# Side-chain requirements of a minibinder against a Polyangiaceae macro domain protein

The starting design was a 64-residue helical minibinder that rested its first and third helices against a macro domain-containing protein from Polyangiaceae.

Target sequence: MLRPGVRRRPGSRSIATATASSRMEASYEADRGGARVPRVPTIFTKGDLLNTPDLHAYAHGVSCVGTMDTGISVTFKKRWPGLLPAFEQRSAERKLQLGEAFVWSEGGDTVYSLAIQENATKRPTLAALERSLAAMVTHAEGAGIARIGVPRVGAGKTGLEWLRVKSILVKVATDKPVTLVVYEQFVRAPGA

Starting design: MPELSFDELLAEIFDLLFEAKSGRAARRAIREFLRRNGYSEEAREAVQVAVSVFAEEGFDFDDD

This is the structural model for those sequences.
């Protein structure tokens, strides 16, 4: 992880960082009467995306064509058995384009499949990631979805540089009522 | 003289930090960014967000 001493800081009321945190909290608190959300709602955390209480919306990166055979998408297919058939049916109707987000609902969950690469042999692009994330946030806002679990999308072995992806994840949700809960490191949930 | 929105400030400071090749270059870029934006509260807030993201990924702002 980053620095262990820095790790304990978020849970403590450290004074030096409280100055920076106080400005964000003060901005947040000063507008409490209007049910204000944080200006930058994206948060980065560690954990197990698929075993997190209180998540009901999830994202993963996909190719415009394909069968979701790599990365976390393999687990998504298992968790939501209707996901891949629905994705294939949608793709058969009209080719999914780079930067689109395919939306699927199953069992009270919403799953966003973000078209970030043309096919399994092409690398994802930052432009497609940004567009698909923006489409996801737009849909979530209209659907009243306040929180979306996001993995290290696009950052596989031959994928995008994670720091650049993080900057996009921060920017795309800025001033939106949708919190991206970004799981940047897998940590197995206790008892899972 | 048009004032940048918070979204524009945030995008701009991220771009500047990506161009910086060292902590010294990043600190210089931050100083210039703040100065040209009048040290506004929103510009300072955008810097804090971008710096936090870079620092979490191991960027050393104290590097020469």
């Amino acid at each position: 992880m980053l620095r262990p001493g820095v790790r304990r800081r978020p849970g403590s009321r450290s004074i030096a960082t409280a100055t920076a945190s106080s400005r964000m909290e003060a901005s947040y608190e000063a507008d409490r009467g209007g049910a204000r959300v944080p200006r930058v709602p994206t948060i980065f955390t560690k954990g197990d995306l698929l075993n997190t209480p209180d998540l009901h919306a999830y994202a993963h990166g996909v190719s415009c064509v394909g069968t979701m055979d790599t990365g976390i998408s393999v687990t998504f297919k298992k968790r939501w058995p209707g996901l891949l058939p629905a994705f294939e049916q949608r793709s058969a109707e009209r080719k999914l384009q780079l930067g689109e987000a395919f939306v699927w609902s199953e069992g009270g969950d919403t799953v966003y499949s973000l078209a970030i690469q043309e096919n399994a042999t092409k690398r994802p692009t930052l432009a497609a990631l940004e567009r698909s994330l923006a489409a996801m946030v737009t849909h979530a806002e209209g659907a009243g979805i306040a929180r979306i679990g996001v993995p290290r999308v696009g950052a596989g072995k031959t994928g995008l540089e994670w720091l650049r992806v993080k900057s996009i994840l921060v920017k795309v949700a800025t001033d939106k009522p949708v919190t991206l809960v970004v799981y940047e490191q897998f940590v197995r949930a206790p008892g899972a | 003289m048009p004032e940048l929105s918070f979204d524009e400030l945030l995008a701009e400071i991220f771009d500047l930090l990506f161009e910086a090749k060292s902590g010294r270059a990043a600190r210089r870029a931050i100083r210039e960014f703040l100065r040209r934006n009048g040290y506004s509260e929103e510009a300072r807030e955008a810097v804090q967000v971008a710096v936090s993201v870079f620092a979490e990924e191991g960027f050393d702002f104290d590097d020469d």

On binder helix 1, Phe6 lay against the target loop residues Arg39, Val40 and Thr174, while Leu10, Phe14 and Phe18 followed a target helix from Lys171 back to Leu163. From binder helix 3, Val49, Val53 and Phe54 added nonpolar contacts. Salt bridges flanked them, linking Glu42 to target Arg39, and Glu56 and Glu57 to target Lys166.

All structures and binding effects described here came from computation, not experiment. Each mutant was made from, and compared with, the best design up to that point, called the template.

## The aromatic contacts and the acidic end of helix 3

Of the template and the F6V mutant, the better predicted binder was by far the template. Binder Phe6 had spanned target Arg39, Val40 and Thr174, whereas the valine mutant could not be placed reliably on the target. Valine is short and branches at its β-carbon, so it probably lacked the reach to cover these loops.

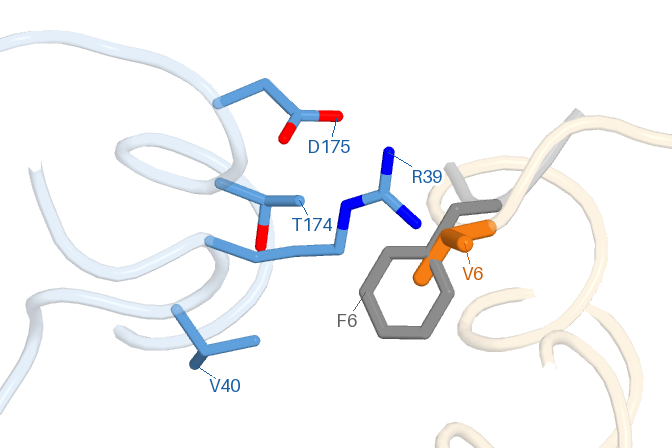
F6V overlaid on the template pose near target Arg39, Val40 and Thr174, with the old side chain gray, the new one orange and target residues blue. Only one of the repeated predictions is pictured each time, with dashes for its possible hydrogen bonds; only those that persist from model to model count as bonds in the text.

Together, F18R and E56Q pushed predicted binding sharply downward. Binder Phe18 had rested against target Leu163, Arg164 and Ser167, and Glu56 had paired with target Lys166. No dependable complex emerged for the mutant. Placing a positive charge beside Arg164 and removing a charged partner of Lys166 could each have been costly, but their effects were not separated.

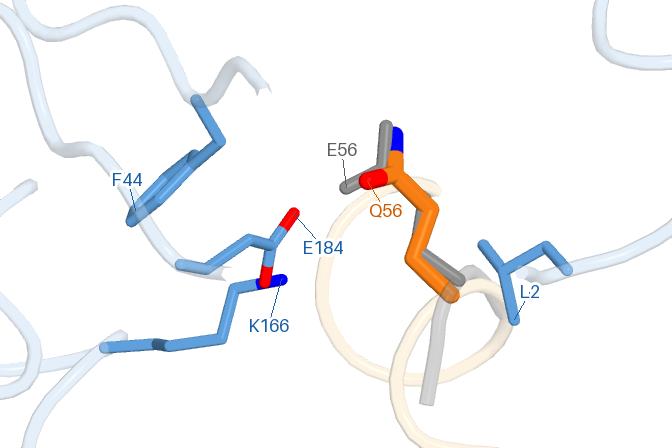
E56Q overlaid on the template pose, near target Lys166 and Glu184.

Incorporating E57R was predicted to reduce affinity greatly. Binder Glu57 had touched target Leu163 and formed a salt bridge with Lys166, although it also lay near the acidic Glu184. Arginine left the binding mode unresolved, suggesting that complementing the lysine mattered more than relieving repulsion from the glutamate.

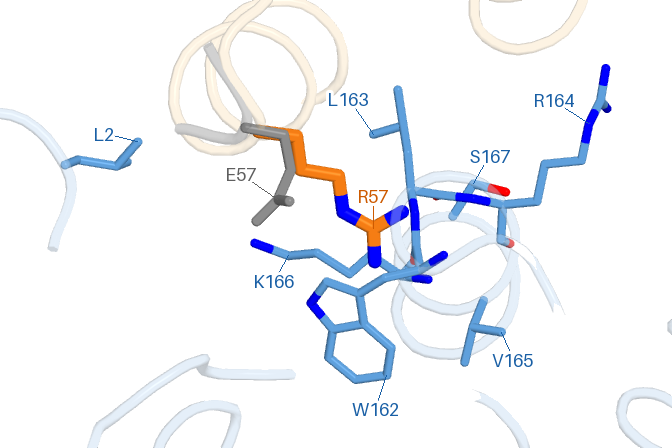
E57R superimposed on the template pose, with target Trp162, Leu163 and Lys166.

## Position 6 and the target loops

For F6L, modelled binding to the target was much higher, and this mutant became the template. Leucine met the same target residues as phenylalanine had, Arg39, Val40 and Thr174, but the binder shifted. Its Leu10 and Val49 gained contact with target Val170, and its Asp7 settled against Thr174 and away from the like-charged Asp175. In exchange, binder Leu10 and Phe14 lost contact with target Lys171. The smaller side chain apparently still covered the loops while letting the rest of the interface seat more favorably.

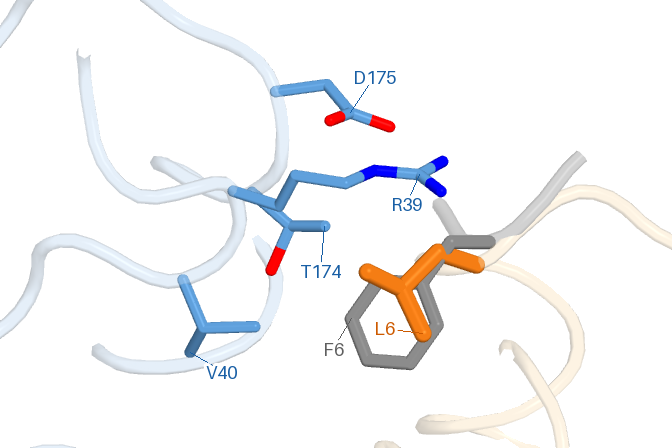
F6L beside target Arg39, Val40, Thr174 and Asp175.

When binding was computed for the L6I and R27K mutant, the result was a large loss relative to the template. Binder Leu6 had contacted the target loops, whereas Arg27, on helix 2, had no consistent target partner. The mutant had no well-defined placement. Isoleucine shares valine's β-branching, which may fit this site poorly, although a contribution from R27K could not be excluded.

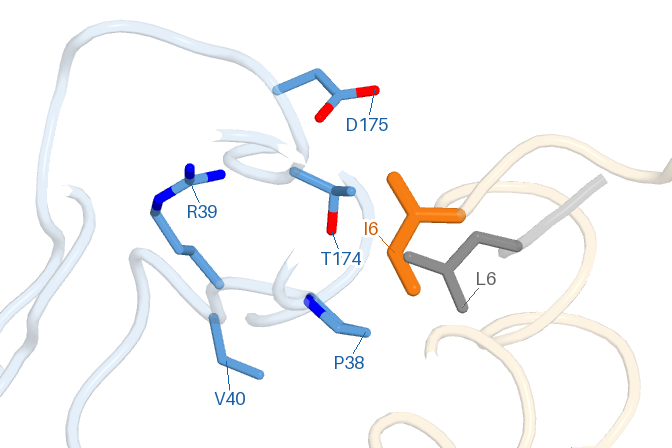
L6I among target Pro38, Arg39, Val40 and Thr174.

## Along the target helix and around Arg39

Where V53W was made, the binder's expected affinity fell steeply. Val53, on binder helix 3, had lain against target Lys166, and no reliable arrangement was found with tryptophan. The indole was probably too bulky for this space and may have crowded the lysine that also paired with binder Glu57.

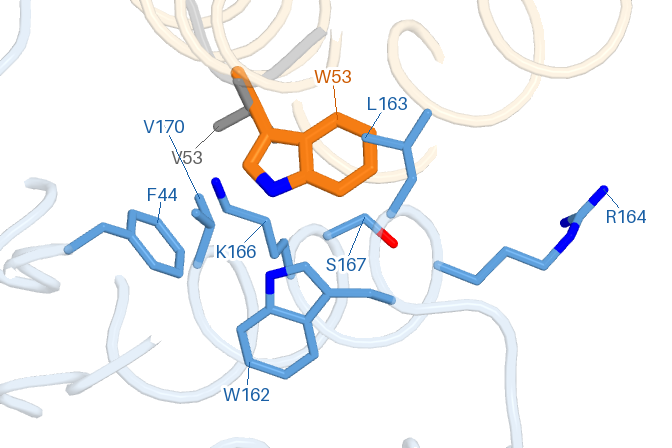
V53W overlaid on the template pose, facing target Leu163, Lys166 and Val170.

Between the template and the mutant carrying F18Y and E42D, the template was predicted to bind far better. Binder Phe18 had covered target Leu163, Arg164 and Ser167, while Glu42 had leaned on target Arg39 and formed a salt bridge with it. The mutant's contacts were uncertain. Although both substitutions were conservative, tyrosine adds a hydroxyl that is costly to bury unpaired, and aspartate shortens the reach of the carboxylate. Either could have been responsible.

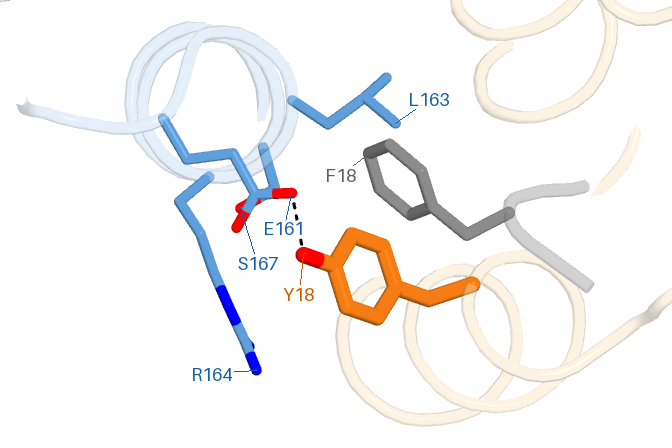
F18Y next to target Glu161, Leu163, Arg164 and Ser167.

In combination, F18S and E45W drove computed binding far downward, and no credible complex remained. Serine removed the binder's ring from beside target Leu163 and Arg164, while tryptophan added bulk where binder Glu45 had only grazed target Arg39 and Val40. Lost nonpolar packing at position 18 was a plausible cause, as was crowding at position 45.

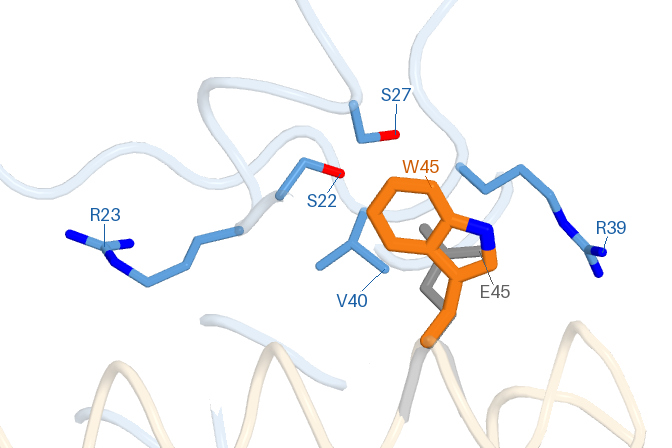
E45W superimposed on the template pose, near target Arg23, Arg39 and Val40.

## Helix 2 and the polar positions of helix 3

Introducing R44L greatly reduced predicted affinity. Arg44, on binder helix 3, had made no lasting contact with the target, yet the leucine mutant could not be positioned with confidence. The interface contacts did not explain this result.

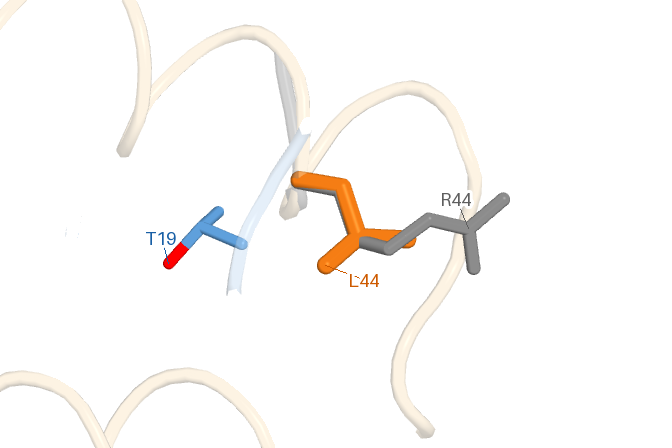
R44L overlaid on the template pose, with target Thr19.

For R27L with E57I, expected binding was much lower, and the bound arrangement became uncertain. Binder Arg27 had no regular target partner, but Glu57 had engaged target Leu163 and Lys166. Isoleucine could offer nonpolar surface there but no salt bridge. As with E57R, the result was consistent with a need for negative charge at position 57, although R27L may have contributed.

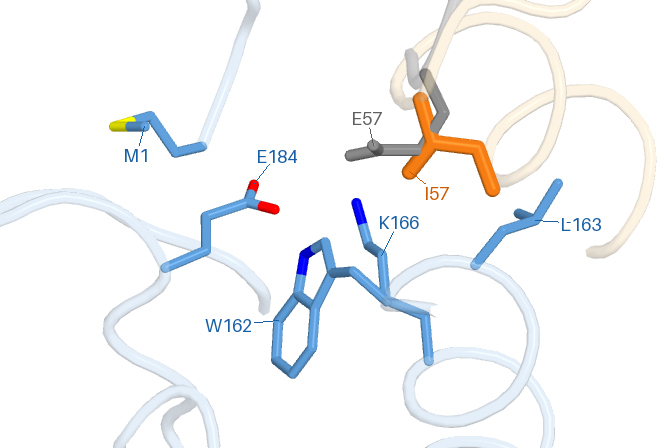
E57I superimposed on the template pose, beside target Leu163, Lys166 and Glu184.

Binding was next modelled for F18Y combined with I30A, and the result was a heavy loss against the template. Binder Phe18 had lain on the target helix, and Ile30, on helix 2, had touched target Ile15. No trustworthy contacts could be assigned to their replacements. Every mutant that altered Phe18 had fared poorly, which suggested a preference for the unmodified ring, but each carried a second substitution. Here, alanine also removed nonpolar bulk from helix 2.

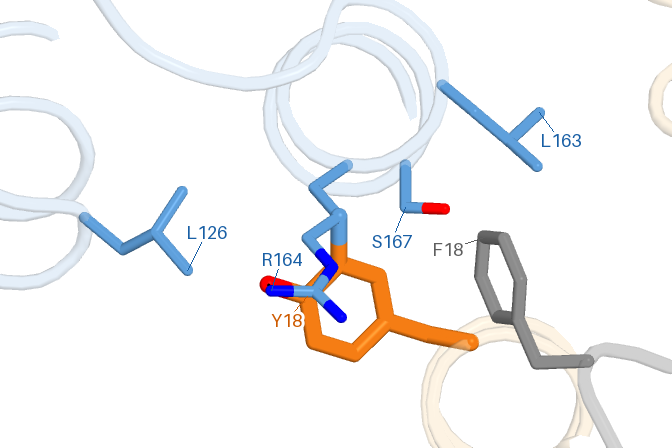
F18Y with target Leu126, Leu163, Arg164 and Ser167.

Where R27L and E42W were made together, predicted affinity declined. Binder position 27 still had no stable target contact. Trp42 lay against target Arg39 but could not keep the glutamate's salt bridge, and in the shifted complex binder Glu56 gained a salt bridge to target Lys166. That pairing and the indole contact may have partly offset the lost charge interaction, though the role of R27L was not isolated.

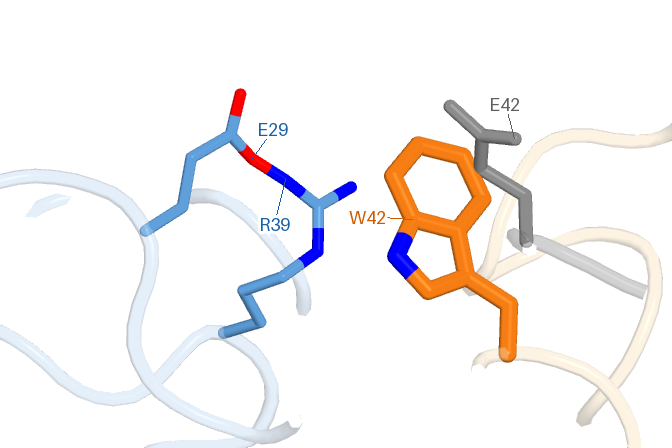
E42W near target Glu29 and Arg39.

Of the template and the Q48M mutant, the stronger binder in the predictions was the template, by a wide margin. Binder Gln48 had rested against target Arg23, and methionine gave no convincing complex. Because the two side chains are similar in size, the loss suggested that a polar amide suited the surroundings of this arginine better than a thioether did.

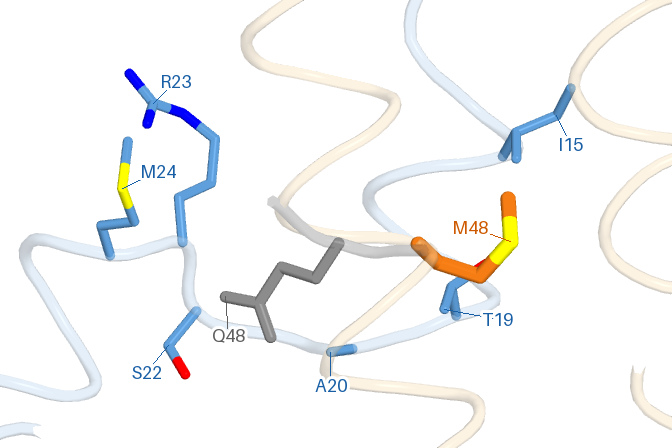
Q48M overlaid on the template pose, near target Thr19, Ser22 and Arg23.

## The rim of the interface

Jointly, D7S and D60Q moved predicted binding upward, and both were carried into the template alongside F6L. On binder helix 1, Ser7 kept the aspartate's contact with target Thr174 and added a hydrogen bond to the backbone of Lys171. As the binder shifted, its Phe14 regained target Lys171 and its Val49 lost target Val170. Position 60, in a binder loop, had no persistent target contact before or after. The new hydrogen bond offered a plausible explanation, but neither substitution was tested alone.

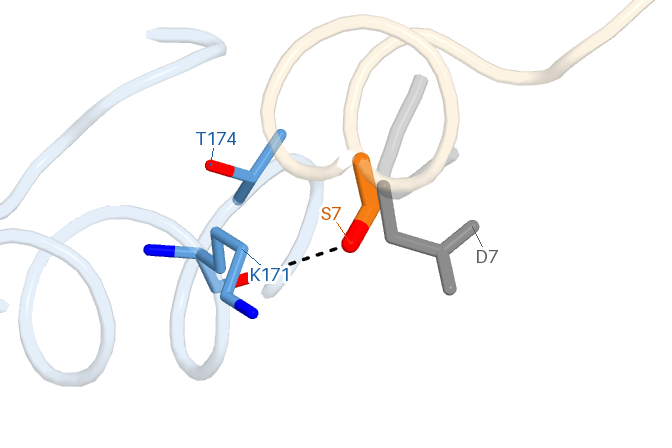
D7S beside target Lys171 and Thr174.

Incorporating Q48F and S52Y was expected to reduce affinity severely. Binder position 48 exchanged target Arg23 for Pro38 and Val40, and Tyr52 reached target Val40 and Val170, whereas Ser52 had lacked a steady partner. These contacts belonged to a different binding mode. The two rings may have been incompatible with the earlier fit, so that their new packing came at the expense of the wider interface.

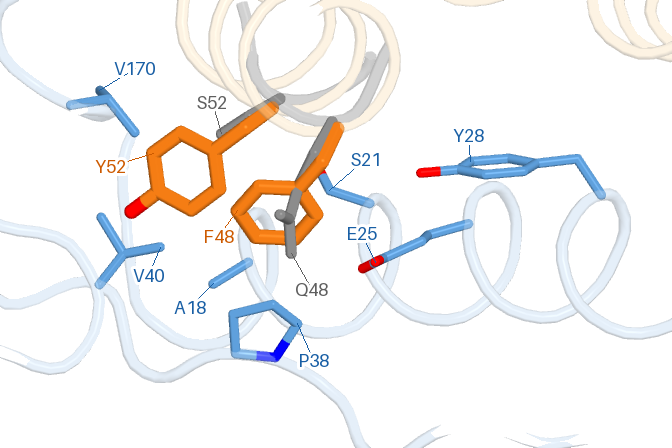
Q48F and S52Y near target Pro38, Val40 and Val170, with the template binder overlaid on the new pose.

For E56R with F61S, computed binding was far lower. Binder Glu56 had been close to the like-charged target Glu184, but in the shifted complex Arg56 approached target Lys166, probably trading one repulsion for another. Binder loop position 61 made no sustained target contact as either phenylalanine or serine, so any part it played was not evident from the interface.

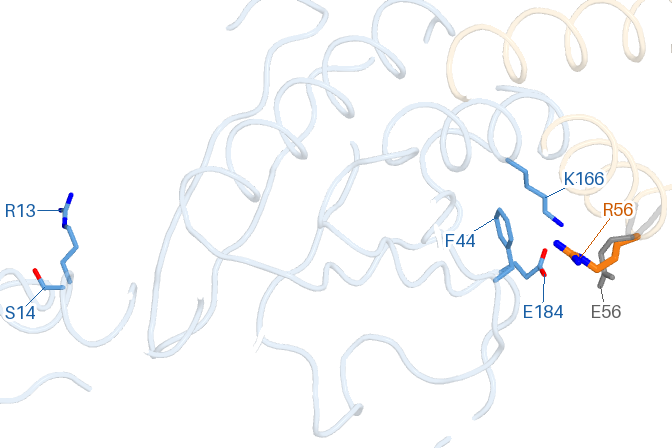
E56R with target Arg13, Lys166 and Glu184.

## The interface as a whole

The best design overall carried F6L, D7S and D60Q. It was predicted to bind far better than the starting design, and its interface was modelled with confidence.

Final design: MPELSLSELLAEIFDLLFEAKSGRAARRAIREFLRRNGYSEEAREAVQVAVSVFAEEGFQFDDD

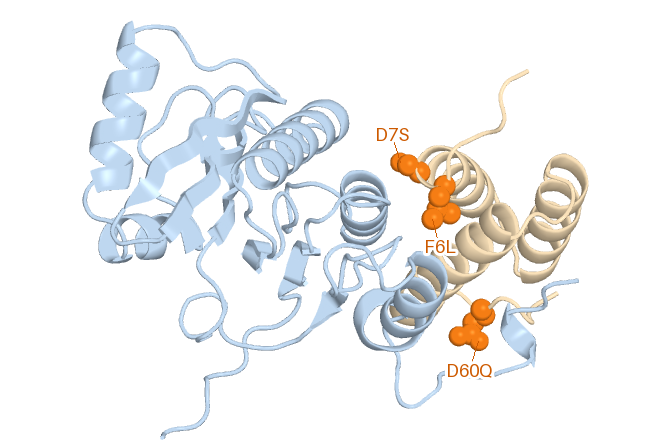
The whole final complex, with the target pale blue, the binder pale orange and the side chains changed by F6L, D7S and D60Q as orange spheres.

The predictions favored a nonpolar stripe along binder helix 1. Leu6 met target Arg39 and Thr174, Leu10 met Val170 and Thr174, and Phe14 and Phe18 covered the target helix between Leu163 and Lys171. The clearest preference was at position 6, where leucine outranked phenylalanine, which in turn outranked valine. Evidence from double mutants, and therefore less direct, supported phenylalanine at position 18 and a small hydrogen-bonding residue at position 7, within reach of the target backbone.

On binder helix 3, the favored design placed Val49, Val53 and Phe54 against target Val40, Lys166 and Leu163, respectively. Polar residues framed this patch, with Glu42 paired to target Arg39, Glu57 paired to target Lys166, and Gln48 beside target Arg23.

Single substitutions argued against valine at position 6, tryptophan at 53, methionine at 48 and positive charge at 57, and also against leucine in place of Arg44, for reasons the contacts did not reveal. Double mutants added caution about isoleucine at 6, aromatic rings at 48 and 52, and arginine at 56. Overall, the predictions favored nonpolar side chains sized to the target surface, bordered by glutamates facing the target's Arg39 and Lys166.